# A nanobody against a Fusarium lectin

A tyrosine stood at one end of the binding site, in a helical stretch beside the target's β-strands. The target was a Fusarium protein of the Agaricus bisporus lectin type, and the binder was a 120-residue nanobody. Nothing was measured in a laboratory: all structures were computed, and each effect was judged from the predicted interface.

Target sequence: MPYTVKVRVYQTNQNAYFHWNEQNGVLSLYMSDSGTAGLLRFKNEEGKEAFSVAIGVHVYKPWLDIITGLADNITGAQSLPEYYGDPTDKTKRREATLTEQSVLNIDRRNITAKYRVKEGENLELDIIIG

Starting nanobody: QVQLQESGGGLVQPGGSLRLSCAASGSTSGIQAMGWYRQDPGKGRELVALIFNDGGKKYAGSVKGRFTISRDNAKNTVYLEMSSLKPEDTAVYYCNAITRYTEDIPLMFWGQGTQVTVSS

The two are predicted to dock like this:
């Protein structure tokens, strides 16, 4: 059965803006069965720094991880396979099935990702950009 | 969205060779990378080999020098040539595509898997 992840993005700091492609800040991602992963990438106004929120389902449990400090030339397609690499911190983080994380990005802004609905196949994820 | 069909798995003796194939169909214009992952029972999937649209390749350390990934762009098909096979290569091998859902949102899509068994 496919999973649906409804993503809501909140930006709470007027002095910084990360581009998000949804007009109202809501996006529904359709993912296949357990083992599927995806990555949402955000760039600041200057385009100098991006952060990403990797998401997926591992053994029927949702997981997330926040990546900061990405170089401009590193794509999401390059980053995503690292969660399946031979003994890496990223692989272990996927397998830990964390449903909430907060980190500081390179501009010292607090990035929070949390599944508001983490049970069943209709998941809801909040991303808060401080 | 995209559908992936694997073929080529089977039973082979240690030291033997196999060629896996995976054909992509459906919405293939968004594919950014294709490759192979493998999974032992009760364990997570792990990357085996990956080929990007620009021809860049990535291999797991355990298969480097023994496995070769290639792609036929006209057929949207990726191949894995496996040689010098060892019992520890026994696993279900899954074809994978990384596709663009929207700008800067890659998603993984999987085939149904093909069994490779290396045993004497």
């Amino acid at each position: 059965m496919p999973y649906t992840v409804k993503v809501r993005v909140y930006q709470t700091n007027q002095n910084a803006y990360f581009h998000w492609n949804e007009q109202n800040g809501v996006l529904s991602l359709y993912m296949s069965d357990s083992g599927t992963a995806g990555l949402l990438r955000f760039k600041n106004e200057e385009g100098k720094e991006a952060f990403s929120v990797a998401i997926g389902v591992h053994v029927y449990k949702p997981w997330l991880d926040i990546i900061t400090g990405l170089a401009d030339n590193i794509t999401g397609a390059q980053s995503l396979p690292e969660y399946y690499g031979d003994p890496t911190d990223k692989t272990k983080r996927r397998e830990a099935t964390l449903t909430e994380q907060s980190v500081l990005n390179i501009d010292r802004r607090n990035i929070t990702a949390k599944y508001r609905v983490k049970e069943g196949e209709n998941l809801e994820l909040d991303i808060i950009i401080g | 969205q995209v559908q992936l069909q694997e073929s080529g798995g089977g039973l082979v003796q240690p030291g033997g060779s196999l060629r896996l194939s995976c054909a992509a169909s459906g919405s293939t214009s968004g594919i950014q990378a294709m490759g192979w992952y493998r999974q032992d029972p009760g364990k997570g999937r792990e990357l085996v080999a990956l080929i990007f649209n620009d021809g860049g390749k990535k291999y797991a350390g355990s298969v480097k020098g023994r496995f070769t990934i290639s792609r036929d762009n006209a057929k949207n098909t990726v191949y894995l040539e496996m040689s010098s096979l060892k019992p520890e290569d026994t696993a279900v091998y899954y074809c994978n595509a990384i596709t663009r859902y929207t700008e800067d949102i890659p998603l993984m899509f999987w085939g149904q898997g093909t069994q490779v068994t290396v045993s004497s």

Numbering ran sequentially along each chain, without an antibody scheme. That tyrosine, the target's Tyr84, met the nanobody's framework and Met108 of its CDR3 loop. CDR3 formed backbone hydrogen bonds with the target's Ala37, Leu39 and Arg41, while CDR2 rested against the target's Gln78 and Pro81. Each trial was made on the best design so far, called the reference, and every substitution was in the binder.

## 1. E103K+M108Y

As a result of E103K+M108Y, predicted affinity fell sharply. In CDR3, Glu103 had only grazed the target's Asn21, whereas Met108 had nestled among its Ala37, Leu80 and Tyr84. The variant could not be placed reliably on the target. A rigid tyrosine may have crowded a space suited to flexible methionine, though the charge reversal could also have contributed. The reference stood.

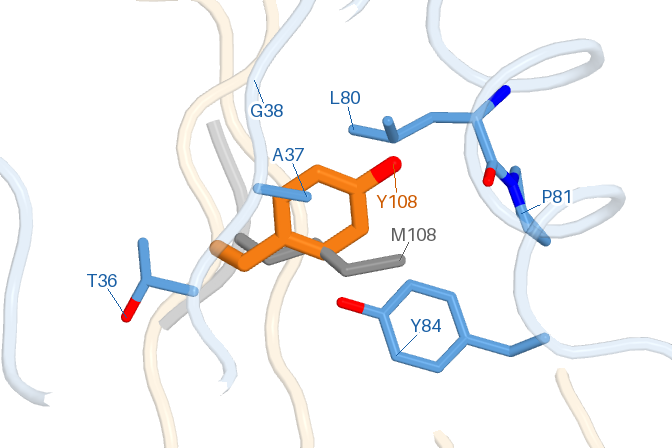
M108Y laid onto the earlier design's pose near the target's Ala37, Leu80 and Tyr84, with the old side chain gray, the new one orange and target residues blue. In every panel, a dashed line is a polar contact in that particular model; the description keeps to bonds found in a majority of the models.

## 2. Y101W+D104F

The binder was changed by Y101W+D104F, and predicted binding was impaired. In CDR3, Tyr101 had touched the target's Leu29 and hydrogen-bonded to its Ser28 backbone; tryptophan lay against the target's Tyr30 instead. Phe104 lost the backbone hydrogen bond that Asp104 had made with the target's Arg41, suggesting a shifted loop. Both substitutions were dropped.

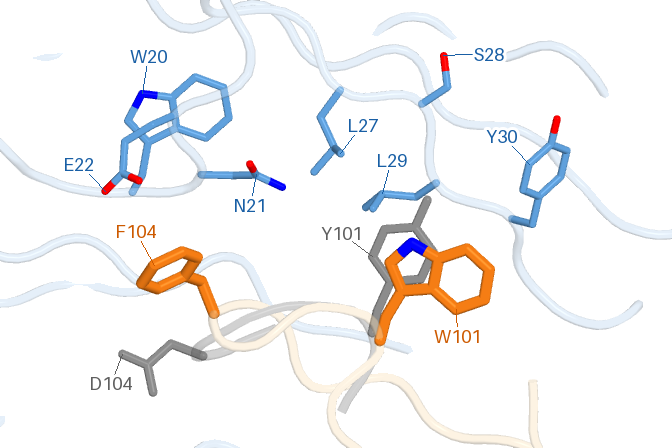
Y101W and D104F near the target's Trp20, Ser28, Leu29 and Tyr30.

## 3. Y101S+M108L

In this model, Y101S+M108L left the binder far worse at binding the target. No dependable complex emerged, so the new contacts were unknown. Serine removed the ring that had met the target's Leu29, and leucine put a shorter, branched chain where methionine had reached its Leu80 and Tyr84. Either might have mattered, and neither was kept.

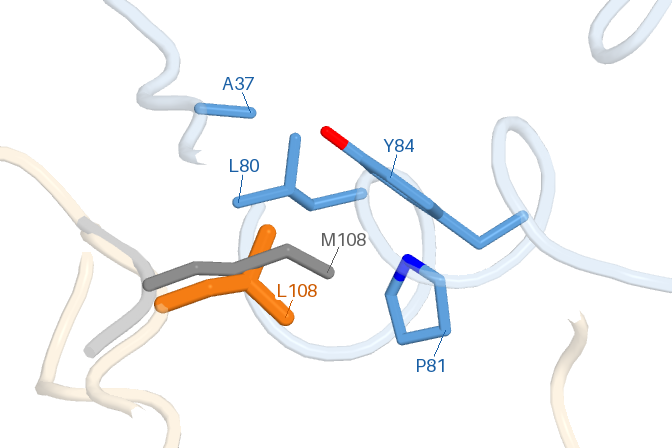
M108L beside the target's Ala37, Leu80 and Tyr84.

## 4. G30I+F52Y

Under G30I+F52Y, predicted binding was better. In CDR2, Phe52 had leaned on the target's Gln78. Tyrosine kept that contact, reached the target's Ala77 and hydrogen-bonded to its backbone, a plausible benefit of the added hydroxyl. The binder's Tyr101 also gained the target's Leu27. Position 30 in CDR1 made no lasting contact before or after, though an indirect effect remained possible. This variant became the reference.

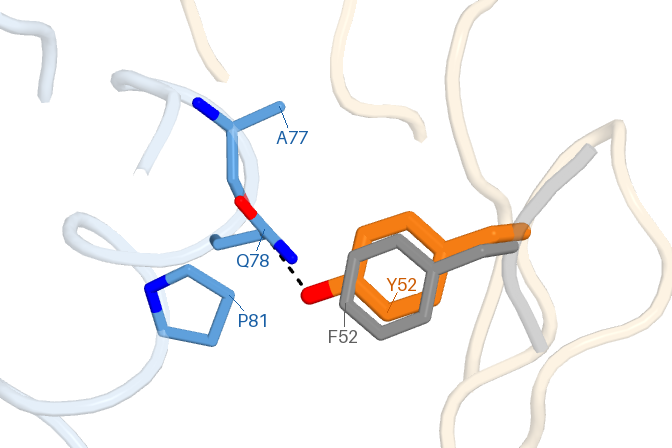
F52Y beside the target's Ala77, Gln78 and Pro81.

## 5. Y101E+F109L

When Y101E+F109L was introduced, predicted binding weakened greatly. Tyr101 had covered the target's Leu27 and Leu29, an oily surface poorly suited to a carboxylate, and glutamate came away from it. CDR3 position 109 was peripheral with either residue. The binder's Asp104 and Ile105 also released the target's Arg41 and Trp20, respectively, and a new salt bridge from binder Arg45 to target Asp33 apparently could not compensate. The reference was unchanged.

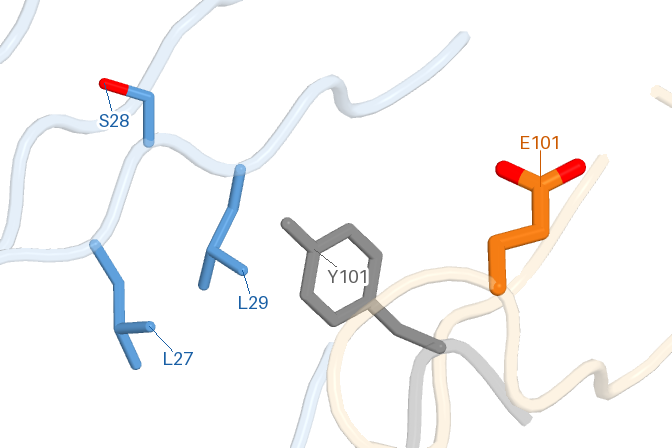
Y101E near the target's Leu27, Ser28 and Leu29.

## 6. D104V+I105Y

The D104V+I105Y variant's predicted grip was much looser than before. Val104 lost the backbone bond to the target's Arg41. Ile105 had fitted among the target's Trp20, Leu29 and Leu40, whereas tyrosine met its Leu27 and Leu40. The binder's neighboring Pro106 also left the target's Ala77 and Leu80, so the larger ring may have displaced this part of CDR3. The pair was discarded.

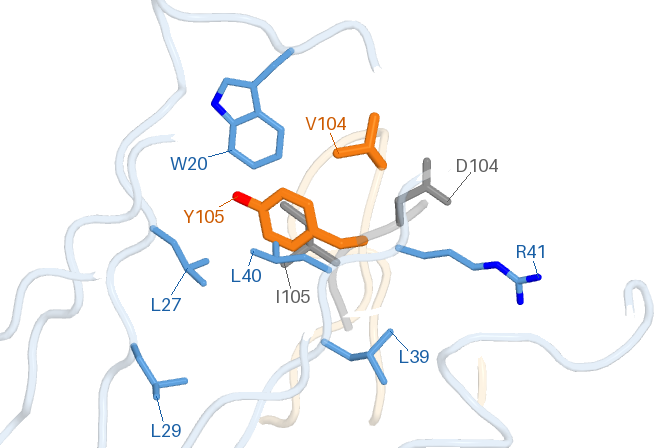
D104V and I105Y near the target's Trp20, Leu27, Leu29, Leu40 and Arg41.

## 7. L50A+P106T

As a result of L50A+P106T, predicted affinity decreased. Alanine in CDR2 no longer reached the target's Pro81, as Leu50 had. Thr106 preserved proline's backbone bond to the target's Leu39 but lost its close packing with Leu39 and Ala77. The binder's Tyr52 also lost its hydrogen bond. These changes did not reveal which substitution was costly, and the reference stayed.

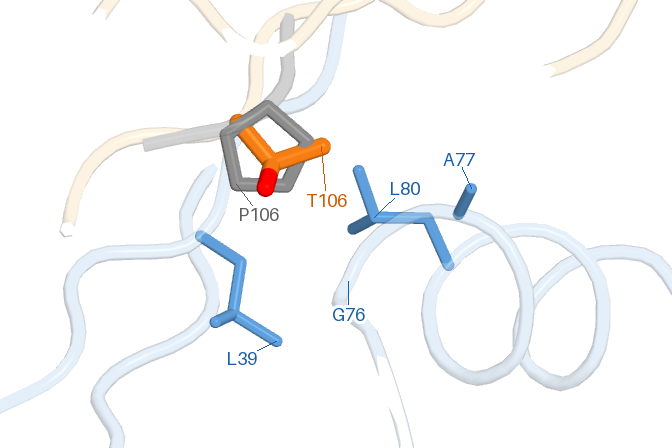
P106T among the target's Leu39, Gly76, Ala77 and Leu80.

## 8. Q32E+P106D

The binder was changed by Q32E+P106D, and predicted binding was enhanced. CDR1 position 32 only brushed the target's Ala77 either way. Asp106 kept the backbone bond to the target's Leu39, but of proline's packing partners it retained only Gly76, so the contacts did not explain the gain. One possibility was electrostatic: the target's Gly76 begins a helix, and helix starts often favor a nearby aspartate. Both substitutions joined the reference.

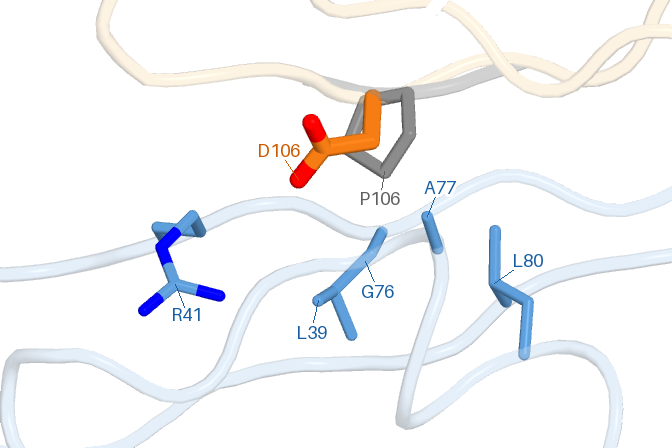
P106D near the target's Leu39, Arg41, Gly76 and Ala77.

## 9. K58R+D104E

In this model, K58R+D104E left the binder no better or worse at binding. CDR2 position 58 remained at the fringe, near the target's Glu82. Glu104 kept the backbone bond to the target's Arg41 and added contact with its Trp20. Both substitutions preserved charge, which may explain why they were tolerated. The reference was retained.

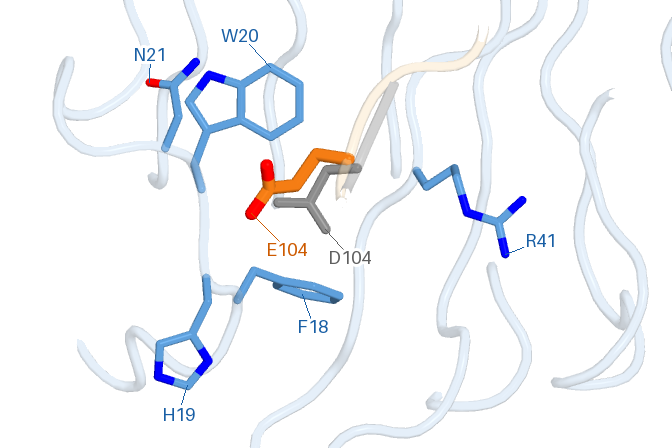
D104E near the target's Trp20 and Arg41.

## 10. E32Q+L107F

Under E32Q+L107F, predicted binding was essentially unaffected. In CDR3, Leu107 had touched the target's Met31; phenylalanine met its Leu27 and Leu29 instead, while the binder's Ile105 gave up Leu29. One hydrophobic contact seemed to replace another. Restored Gln32 remained marginal, hinting that Asp106 had supplied the gain in trial 8, unless Phe107 masked a loss here. Neither substitution was adopted.

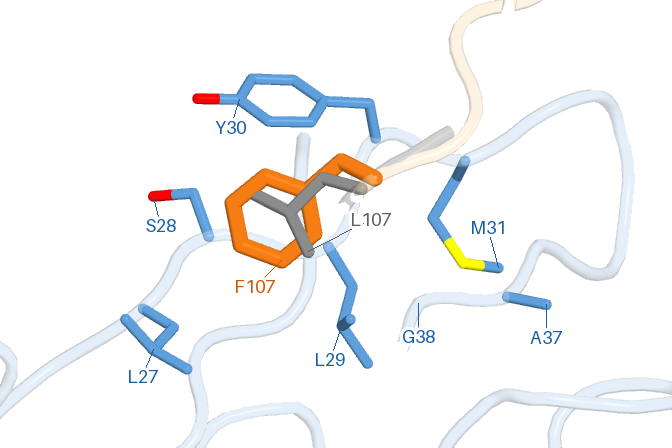
L107F beside the target's Leu27, Leu29 and Met31.

## 11. L50V+L107E

When L50V+L107E was introduced, predicted binding weakened. Val50 only skimmed the target's Pro81, and the binder's Tyr52 lost its hold on the target's Ala77. Glu107 exchanged the target's Met31 for its Leu27. Placing a charge on this nonpolar patch was probably unfavorable, although its effect was not isolated. The reference stood.

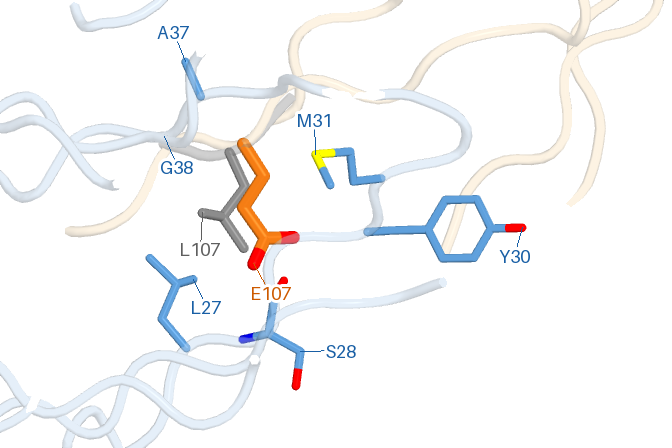
L107E near the target's Leu27, Tyr30 and Met31.

## 12. Y101V+M108L

The Y101V+M108L variant's predicted grip was looser than before. Tyr101 had no lasting target contact in this reference, nor did valine. Leu108 kept methionine's partners, the target's Ala37, Leu80 and Tyr84, yet framework Arg45 and Leu47 stopped packing against Tyr84, and Arg45 lost its hydrogen bond to the target's Arg94. Leucine's different shape may have altered how the framework settled. The pair was set aside.

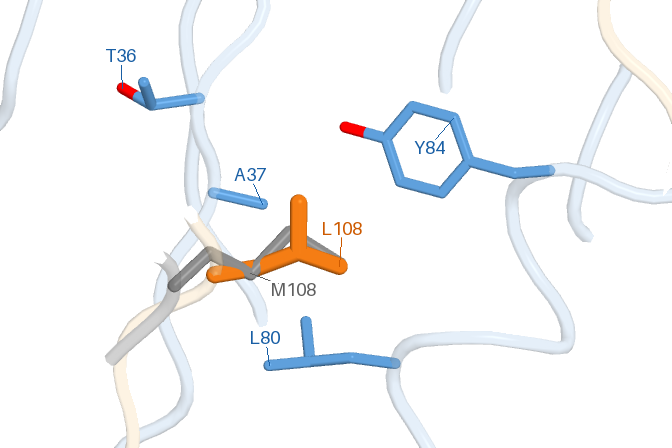
M108L among the target's Thr36, Ala37, Leu80 and Tyr84.

## 13. L50A+R100K

As a result of L50A+R100K, predicted affinity held. Ala50 again left the target's Pro81, and the binder's Tyr52 lost its hydrogen bond, while its Ile98 gained the target's Leu80. In CDR3, Lys100 gave up arginine's faint contact with the target's Thr75. Leu50 thus seemed dispensable here, which cast suspicion on Thr106 in trial 7 and Glu107 in trial 11. The reference did not change.

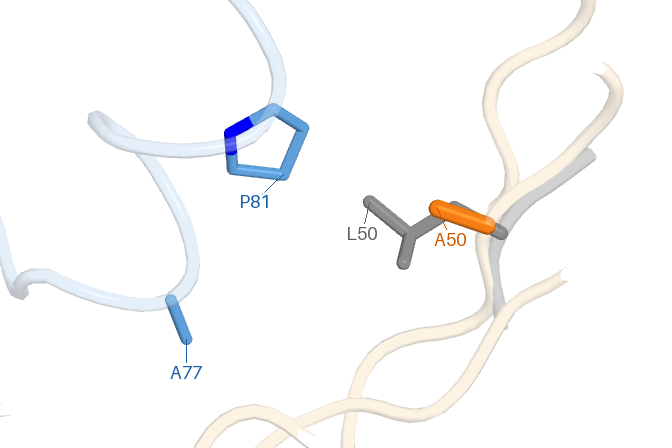
L50A near the target's Ala77 and Pro81.

## 14. R100Q+D104E

The binder was changed by R100Q+D104E, with no net effect on predicted binding. Gln100 shed a positive charge and a glancing contact with the target's Thr75. Glu104 again maintained the backbone bond to the target's Arg41, suggesting that either acidic residue suited this position. The variant was not carried forward.

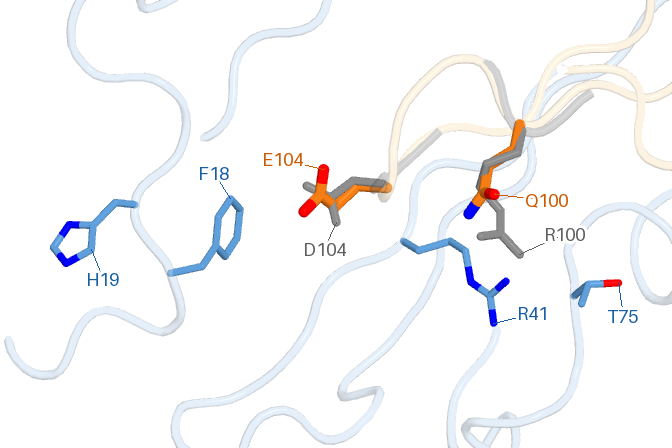
R100Q and D104E near the target's Thr75 and Arg41.

## 15. M108L+F109G

In this model, M108L+F109G left the binder much worse at binding. Leu108 kept its neighbors and added a hydrogen bond with the target's Thr36, but the framework contacts lost in trial 12 disappeared again. Phe109 had merely grazed the target's Ser32, and glycine made no lasting contact. The steeper decline suggested that phenylalanine helped support CDR3, which flexible glycine would do poorly. The reference stayed.

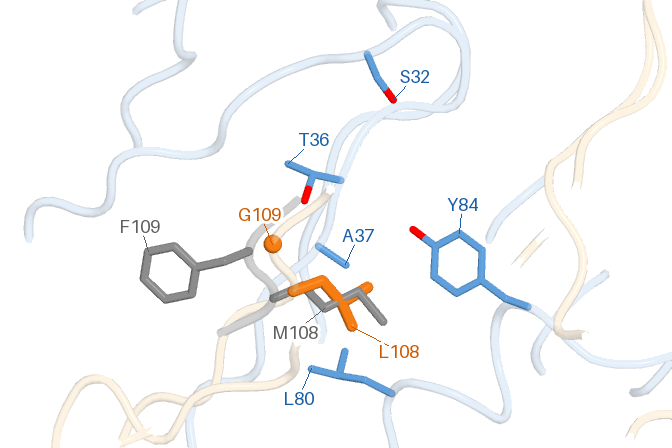
M108L and F109G near the target's Ser32, Ala37, Leu80 and Tyr84.

## 16. I105V+D106I

Under I105V+D106I, predicted binding was worse. Ile105 had spanned the target's Trp20, Leu27, Leu29 and Leu40; valine, a carbon smaller, reached only Leu40. Ile106 kept aspartate's contacts with the target's Leu39 and Gly76 but lacked its charge. An underfilled hydrophobic patch and the missing carboxylate were both plausible causes. Neither substitution was kept.

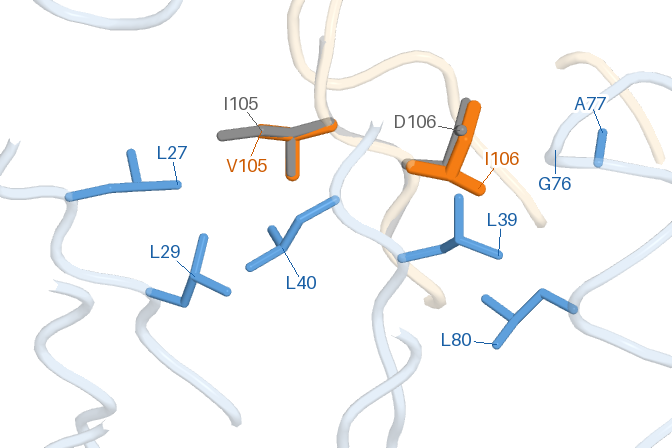
I105V and D106I near the target's Leu27, Leu29, Leu40 and Gly76.

## 17. L50Y+R100N

When L50Y+R100N was introduced, predicted binding weakened. Tyr50 still touched the target's Pro81, and Asn100 stayed peripheral, now near the target's Arg41. The framework rearranged: despite new hydrogen bonds nearby, Leu47 lost its backbone bond to the target's Tyr84, and Arg45 lost both Tyr84 and Arg94. Because position 100 had tolerated other changes, the bulky Tyr50 was the likelier cause. The reference was retained.

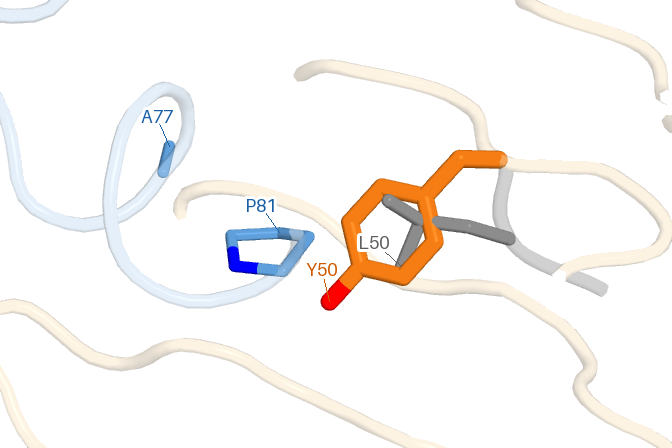
L50Y beside the target's Ala77 and Pro81.

## 18. D106E+M108I

The D106E+M108I variant's predicted grip was far looser than before. Glu106 added hydrogen bonds to the backbone of the target's Gly76 and Ala77. However, Ile108 no longer reached the target's Tyr84, framework Leu47 stopped packing there, and the binder's Leu107 left the target's Met31. Branched isoleucine probably fitted less well than methionine, though the longer Glu106 might also have shifted the loop. Both were dropped.

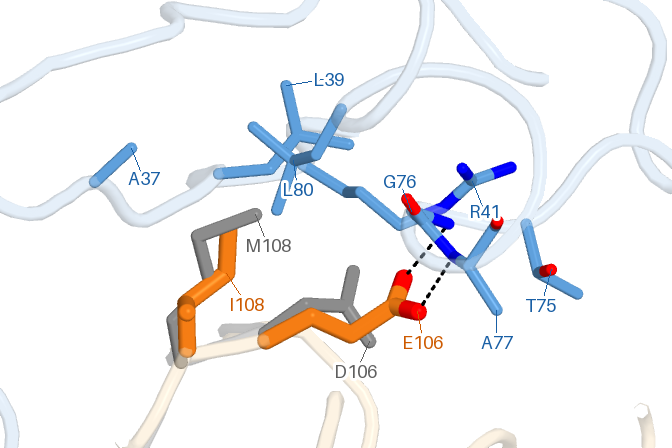
D106E and M108I near the target's Gly76, Ala77, Leu80 and Tyr84.

## The best design

The best design came from trial 8 and carried G30I+Q32E+F52Y+P106D. It was predicted to bind far better than the starting nanobody, with a confidently modelled interface.

Final nanobody: QVQLQESGGGLVQPGGSLRLSCAASGSTSIIEAMGWYRQDPGKGRELVALIYNDGGKKYAGSVKGRFTISRDNAKNTVYLEMSSLKPEDTAVYYCNAITRYTEDIDLMFWGQGTQVTVSS

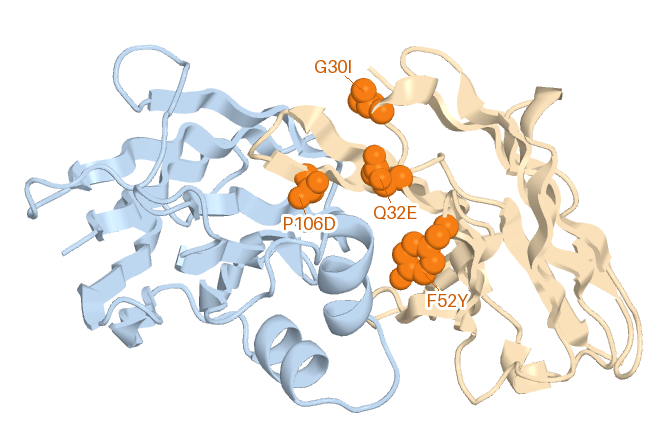
The whole final complex, with the target pale blue, the binder pale orange and side chains that differ from the start as orange spheres.

## What this target wants

The predictions favored a CDR3 whose residues 104, 106 and 108 paired through their backbones with the target's Arg41, Leu39 and Ala37. They preferred an acidic residue at 104, isoleucine at 105 against the target's Trp20 and nearby leucines, aspartate at 106 near its helix start, and leucine or phenylalanine at 107. Every variant that replaced Met108 fared worse, as did those replacing Tyr101 or Phe109, although each carried a second substitution.

Along the helical stretch, the models favored the binder's Tyr52 and Ile98 against the target's Ala77, and framework Tyr37, Arg45 and Leu47 around its Tyr84. Framework Trp110 added contacts with the target's Ser32 and Thr36. Binder positions 32, 58 and 100 appeared permissive.

The predictions argued against charge on the target's leucine-rich patch, a bulky ring at binder position 50 or 105, and branched or aromatic replacements for Met108. New hydrogen bonds did not rescue variants that loosened the CDR3 backbone pairing or the framework's fit around the target's Tyr84.